Engineer: The target is a helix-turn-helix conjugative transposon-like domain-containing protein from Brevibacillus.

Target sequence: MKLLPLVTRAQGNDDNALIEIFKMFEPKIQKSLRVIKRHDMKEDYKQEVYLRIIKAVRKYDLENVPDFIQYITSKK

Starting nanobody, numbered sequentially along the chain: QVQLVESGGGLVQPGGRLRLSCAASGFTSGTYIVQWYRQSPGTERELVAAITHSGRSVDYGDSVKGRFTISRDNAKTTVYLEMNSLKPEDTATYYCSAIVGLRDYWGRGTQVTVSS

Backbone model:
């Protein structure tokens, strides 16, 4: 599944597109969670990443496609 | 079974205030993100605000930032949207949505009308 068509759909009224984007990032999220020992901190980190994805989808300028993945995965 | 019920909508004058509630039930195993969306007839749904389960992280749509505040009371399993300085363009049906794991759930919405 390509990321950009999903982002475009999620910016509209397609609820499933956002969930598919979360699924695309799930392997990277799980890899990052391995260093966090407390369960409540794991959930907090995962939800923070989901919130970053939601924010990125809403604010994404399609003309700046190469930056989307960096924006979602960056701590900045 | 997961259920979300919005309340607190109504008719209010410009500059007024409202507090919306999103009461959640059936989340037996879970932590969840809650989002508020709004939609006017003929437009796409717009993200208004979002909050993590812990309440530590929030986000707001640009059009409401500084005027709306999202919060949650996990003891009551309820998320709130405090709406201040309301404008006619805030008129919409407001929906809450919860994301649990990789599933989303939606309430039926509550109407907010800002008119003199």
């Amino acid at each position: 599944m390509k990321l950009l068509p999903l982002v475009t759909r999620a910016q509209g009224n397609d609820d499933n597109a956002l969930i598919e984007i979360f699924k695309m990032f799930e392997p990277k999220i799980q890899k990052s969670l391995r260093v966090i020992k407390r369960h409540d901190m794991k959930e907090d980190y995962k939800q923070e990443v989901y919130l970053r994805i939601i924010k990125a989808v809403r604010k994404y300028d399609l003309e700046n496609v190469p930056d989307f993945i960096q924006y979602i995965t960056s701590k900045k | 079974q997961v259920q979300l019920v919005e309340s607190g909508g109504g008719l209010v004058q410009p500059g007024g205030r409202l507090r919306l509630s999103c009461a959640a039930s059936g989340f037996t195993s879970g932590t969840y993100i809650v989002q508020w969306y709004r939609q006017s007839p003929g437009t796409e749904r717009e993200l208004v605000a979002a909050i993590t389960h812990s309440g530590r992280s929030v986000d707001y749509g640009d059009s409401v930032k500084g005027r709306f505040t999202i919060s949650r009371d996990n003891a009551k399993t309820t998320v709130y949207l405090e709406m201040n300085s309301l404008k006619p363009e805030d008129t919409a049906t407001y929906y809450c949505s919860a994301i649990v794991g990789l599933r989303d759930y939606w309430g039926r919405g509550t109407q907010v009308t800002v008119s003199s």

Analyst: All structures and binding effects discussed here are computational predictions, not measurements.

Engineer: What happens with His53Arg, in the binder's CDR2?

Analyst: It is predicted to be severely damaging, so the starting nanobody remains the working design. His53 hydrogen-bonds to the target's Gln47 through its backbone. Arginine could in principle do the same, but the mutant cannot be placed reliably on the target, so there are no new contacts to explain the drop.

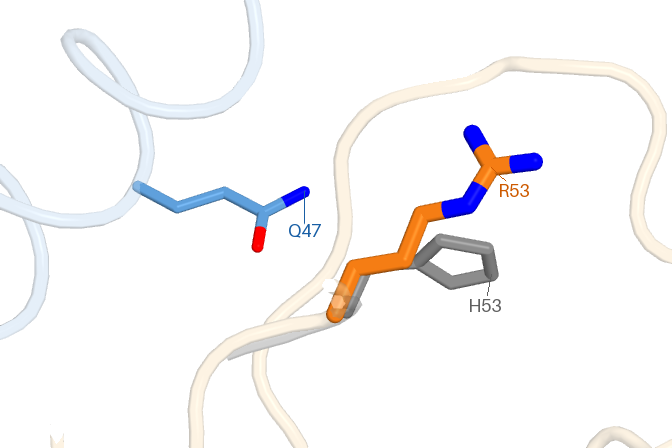
His53Arg beside the target's Gln47, with the old side chain in gray, the new one in orange and the target residue in blue. These views use one predicted model apiece and draw its polar contacts as dashes; the discussion ignores those that don't recur across predictions.

Engineer: How about Thr31Val in CDR1?

Analyst: That ranks worse and is dropped. Thr31 hydrogen-bonds to the target's Glu43 and Gln47, whereas valine, similar in size but lacking the hydroxyl, only rests against them. The salt bridge from binder Asp62 to target Lys59 also disappears. This polar patch probably prefers a hydrogen-bonding partner.

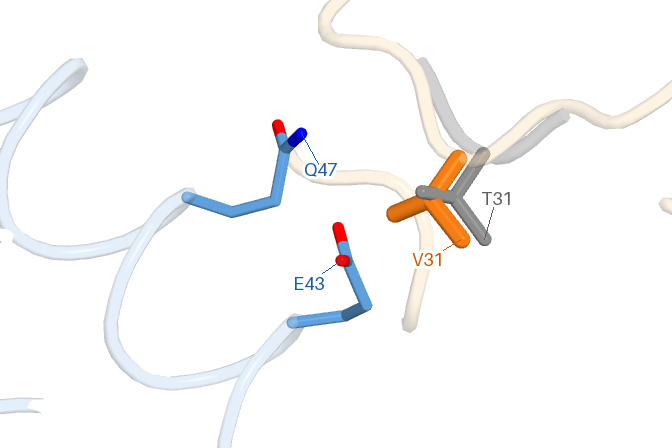
Thr31Val with the target's Glu43 and Gln47.

Engineer: What does Ala50Thr do in CDR2?

Analyst: It is computed to be strongly unfavorable, and alanine stays. Ala50 only grazes the target's Leu51. A larger, branched side chain may not fit there, but that is a guess, since the mutant has no trustworthy bound arrangement.

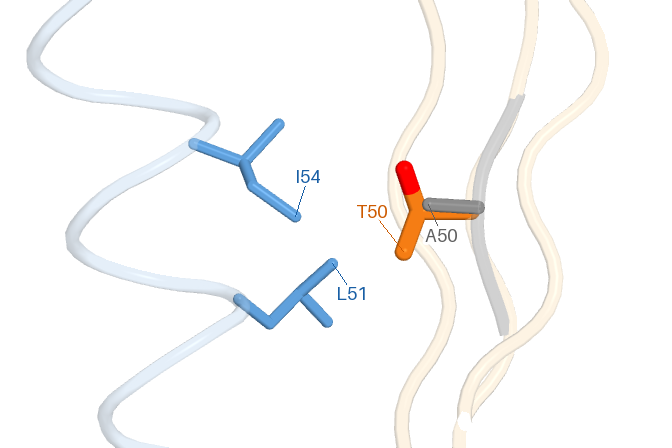
Ala50Thr, laid onto the earlier design's pose, with the target's Leu51 and Ile54.

Engineer: And Thr52Ser, in the same loop?

Analyst: This step ranks worse and is not kept. Thr52 lies against the target's Gln47, and serine lacks its methyl group. Lost packing could contribute, though the mutant's placement is too uncertain to show it.

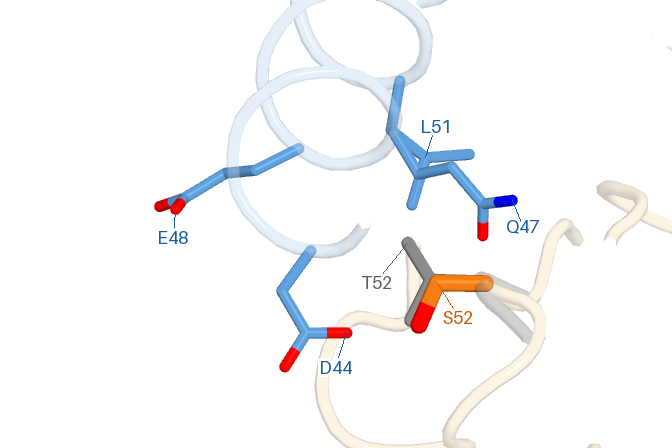
Thr52Ser among the target's Asp44, Gln47, Glu48 and Leu51.

Engineer: What comes of Ser57Tyr, also in CDR2?

Analyst: The ranking is essentially unchanged, so the working design keeps serine. Ser57 scarcely reaches the target's Glu48 and Leu51, while tyrosine lies against Glu48 and hydrogen-bonds to it. Binder Asp59 gains a salt bridge to target Lys55, but binder Arg45 loses the hydrogen bond from its backbone to target Asn13. The gains and the loss may offset each other.

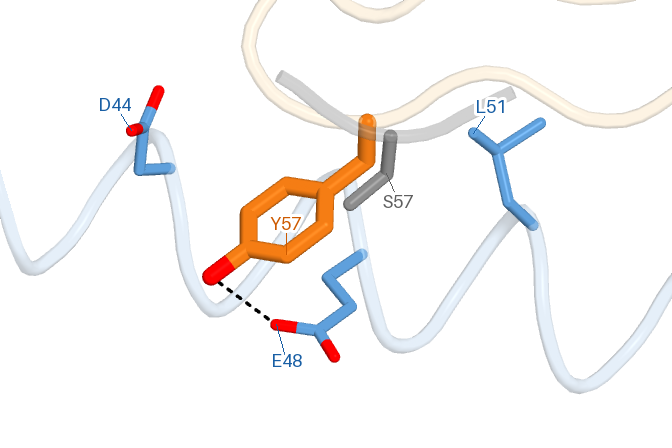
Ser57Tyr with the target's Asp44, Glu48 and Leu51.

Engineer: How does Asp104Ile fare in CDR3?

Analyst: It is predicted to be advantageous, and this mutant becomes the working design. Asp104 contacts the target's Ile19 but holds a negative charge close to the target's Asp15. Isoleucine packs against both, and binder Ile33 picks up a contact with target Leu51. The likely benefit is that charge repulsion is removed while Ile19 gets a hydrophobic neighbor.

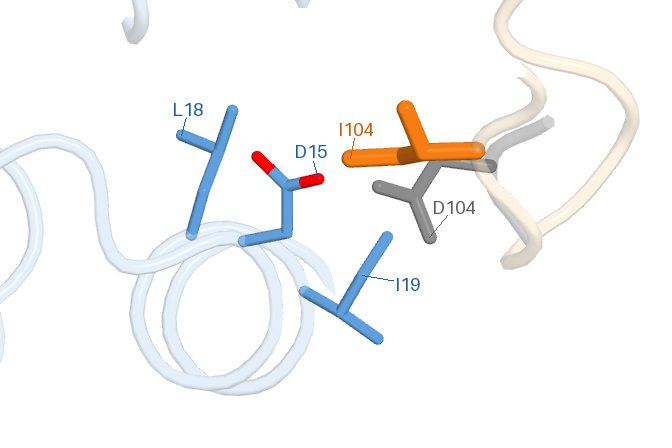
Asp104Ile with the target's Asp15, Leu18 and Ile19.

Engineer: What about Arg56Lys in CDR2?

Analyst: It is predicted to be tolerated, with no gain, so arginine stays. Both side chains form a salt bridge with the target's Asp44, which suggests that either way of supplying a positive charge will do.

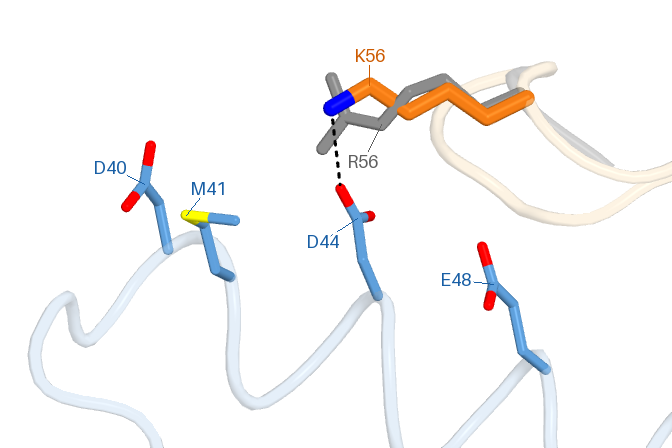
Arg56Lys near the target's Asp40, Met41, Asp44 and Glu48.

Engineer: What is the effect of Ile99Phe in CDR3?

Analyst: The mutation is computed to be unfavorable and is discarded. Ile99 sits against the target's Phe22, and phenylalanine also reaches the target's Ile19 and Tyr50. Binder Thr31 gains packing against target Glu43, but binder Leu102 loses its contact with Phe22. The ring may displace its neighbor from a good fit, so touching more of the target need not help.

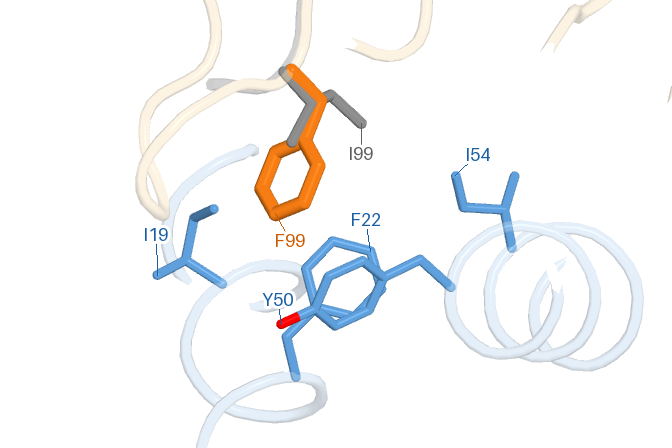
Ile99Phe with the target's Ile19, Phe22, Tyr50 and Ile54.

Engineer: And the same substitution in CDR1, Ile33Phe?

Analyst: That ranks level with the working design and is not adopted. Either residue packs against the target's Gln47, Tyr50 and Leu51. The binder's Thr31, Ser57 and Ile99 gain contacts, while its Asp62 loses the salt bridge to target Lys59. There seems to be room for a larger hydrophobic group, but no net reward.

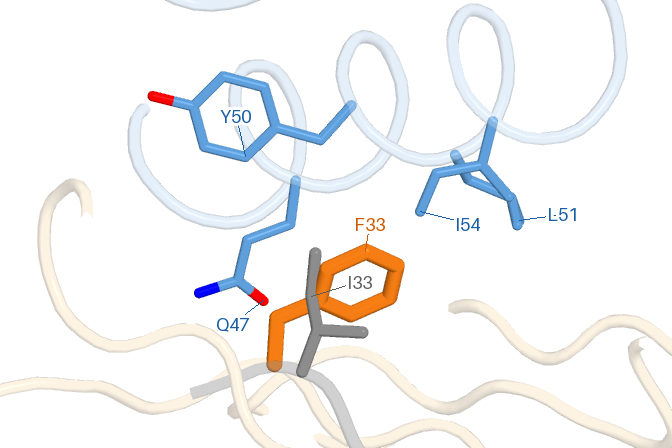
Ile33Phe with the target's Gln47, Tyr50, Leu51 and Ile54.

Engineer: What does Ser57Tyr do with Asp104Ile in place?

Analyst: Here it ranks better and joins Asp104Ile in the working design. Where serine only skims the target's Glu48 and Leu51, tyrosine packs against both. In the earlier step it hydrogen-bonds to Glu48 without packing against Leu51, and a bond is lost elsewhere. Covering Leu51 at no such cost may make the difference, although the contacts do not show why the background matters.

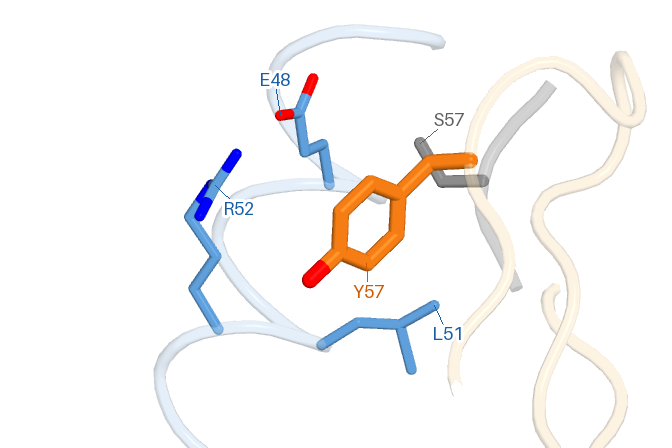
Ser57Tyr with the target's Glu48, Leu51 and Arg52.

Engineer: How does His53Arg behave in this background?

Analyst: It ranks worse, so histidine stays. The backbone hydrogen bond to the target's Gln47 survives, but the arginine side chain adds no contact. Binder Thr31 loses its own bond to Gln47, and binder Arg45 loses its bond to the backbone of target Asn13. Arginine is unfavorable in both backgrounds, perhaps because it disturbs how the nanobody sits.

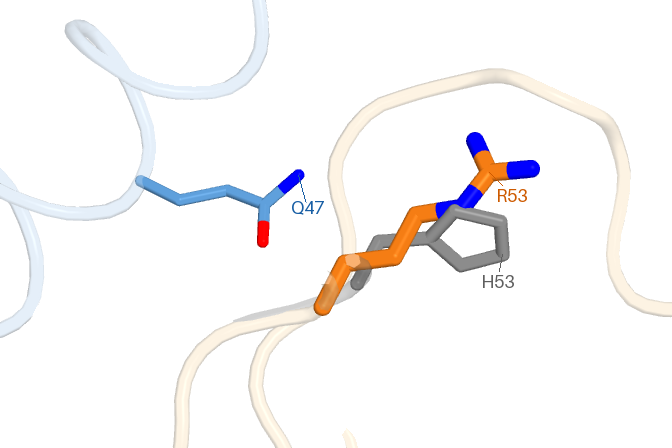
His53Arg and the target's Gln47.

Engineer: What happens with Gln35Arg in CDR1?

Analyst: It is computed to be neutral and is left out. Gln35 now only brushes the target's Leu51 and Ile54, and arginine is similarly marginal against the target's Asp15, Leu18 and Ile54. Other contacts shuffle. Binder Tyr57 leaves Leu51 to touch target Asp44 and hydrogen-bond to target Glu48, while binder Thr52 picks up Leu51. Binder Arg45 loses its packing with target Asn13 and its salt bridge to Asp15. These trades appear to cancel.

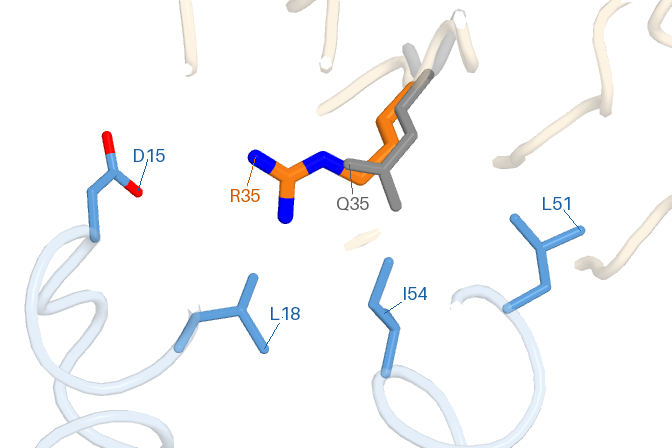
Gln35Arg with the target's Asp15, Leu18, Leu51 and Ile54.

Engineer: And Thr52Ser on the current working design?

Analyst: This time it is predicted to be tolerated, but it brings no improvement and threonine stays. Packing against the target's Gln47 fades to glancing contact with that residue and target Leu51, and binder Ala50 no longer packs against Leu51. The methyl group seems dispensable here, possibly because the carried mutations steady the interface.

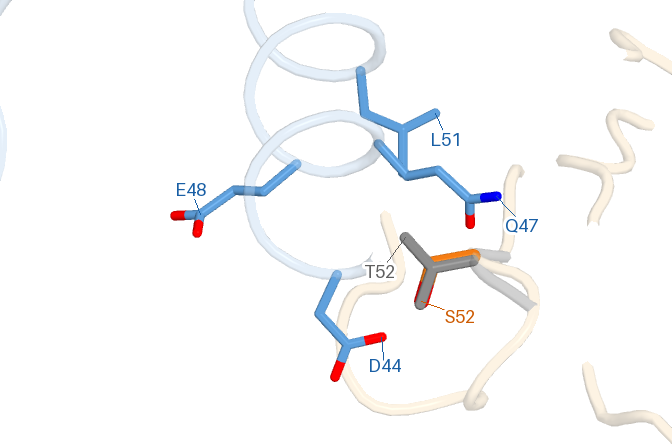
Thr52Ser with the target's Asp44, Gln47, Glu48 and Leu51.

Engineer: What does Arg103Leu do in CDR3?

Analyst: It ranks about the same, and the working design is unchanged. Both residues make only faint contact with the target's Ile19. Swapping a charge for a hydrophobic group probably matters little when the side chain is so peripheral.

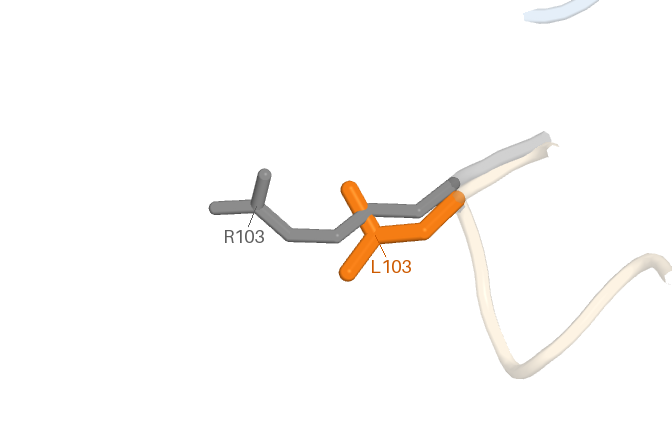
Arg103Leu, with no target residue close enough to be drawn.

Engineer: How about Tyr57Pro in CDR2?

Analyst: That is predicted to be highly damaging, so tyrosine is retained. Its packing against the target's Glu48 and Leu51 is lost, and proline makes no consistent contact. Binder Arg56 forms a salt bridge to Glu48 and binder Val58 meets Leu51, but neither rescues the design, and binder Arg45 loses its bond to the backbone of target Asn13. Since serine manages here with little contact, proline may also distort the loop through its rigid backbone.

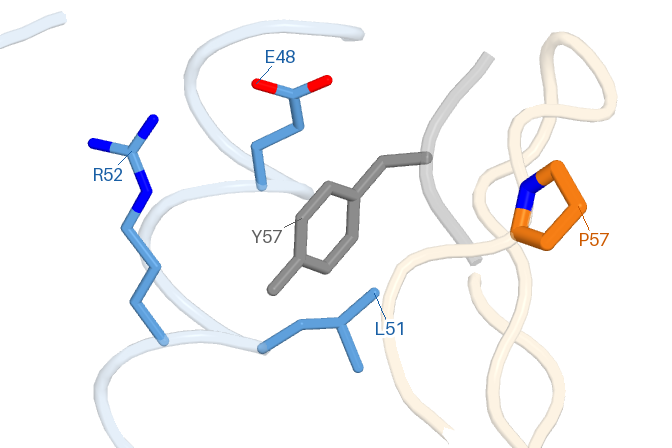
Tyr57Pro with the target's Glu48, Leu51 and Arg52.

Engineer: What comes of Ile104Phe in CDR3?

Analyst: It is computed to make little difference, so isoleucine stays. Phenylalanine keeps the contacts with the target's Asp15 and Ile19 and extends to its Leu18. Binder Leu102 gains target Tyr50, while binder Ile99 loses target Phe22. The tie fits the idea that an uncharged, hydrophobic side chain matters more here than its exact shape.

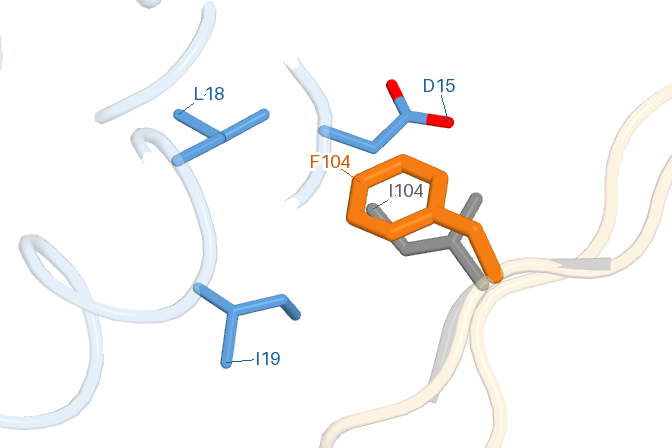
Ile104Phe with the target's Asp15, Leu18 and Ile19.

Engineer: Which design ranks best overall?

Analyst: The one carrying Ser57Tyr+Asp104Ile. It ranks far better than the starting nanobody, and its interface is predicted with moderate confidence.

Its sequence: QVQLVESGGGLVQPGGRLRLSCAASGFTSGTYIVQWYRQSPGTERELVAAITHSGRYVDYGDSVKGRFTISRDNAKTTVYLEMNSLKPEDTATYYCSAIVGLRIYWGRGTQVTVSS

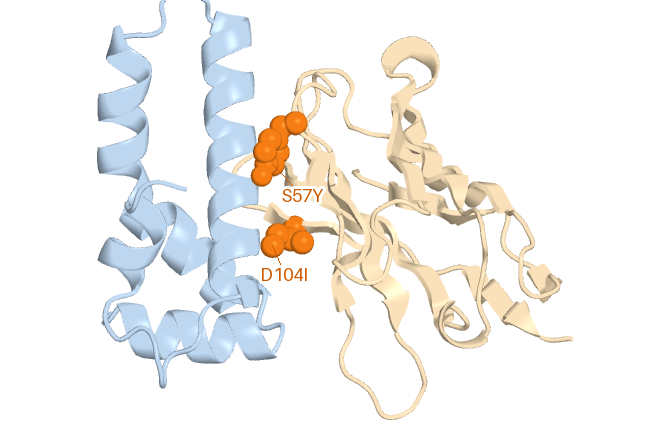
The whole final complex, with the target in pale blue, the binder in pale orange and the Ser57Tyr+Asp104Ile side chains as orange spheres.

Engineer: So what does this target want from a binder?

Analyst: The predictions favor a hydrophobic residue, isoleucine or phenylalanine, at binder position 104, facing the target's Asp15 and Ile19. Alongside Ile104, they favor tyrosine at binder position 57, lying across target Glu48 and Leu51. The binder's aliphatic Ile99 and Leu102 cover target Phe22, and its position 33 accepts isoleucine or phenylalanine against target Gln47, Tyr50 and Leu51.

Around the target's Gln47, they favor keeping the binder's hydrogen-bonding Thr31 and its His53, with a weaker case for Thr52. Binder position 50 does better as a small alanine, and either arginine or lysine at 56 pairs with target Asp44. The best design also has salt bridges from binder Arg45 to target Asp15, binder Asp59 to target Lys55 and Arg58, and binder Asp62 to target Lys59, though no step tests these directly.

On the binder, the predictions argue against aspartate at 104, proline at 57, arginine at 53, threonine at 50, valine at 31 and phenylalanine at 99. Added bulk appears to help only where it improves local packing without costing contacts elsewhere.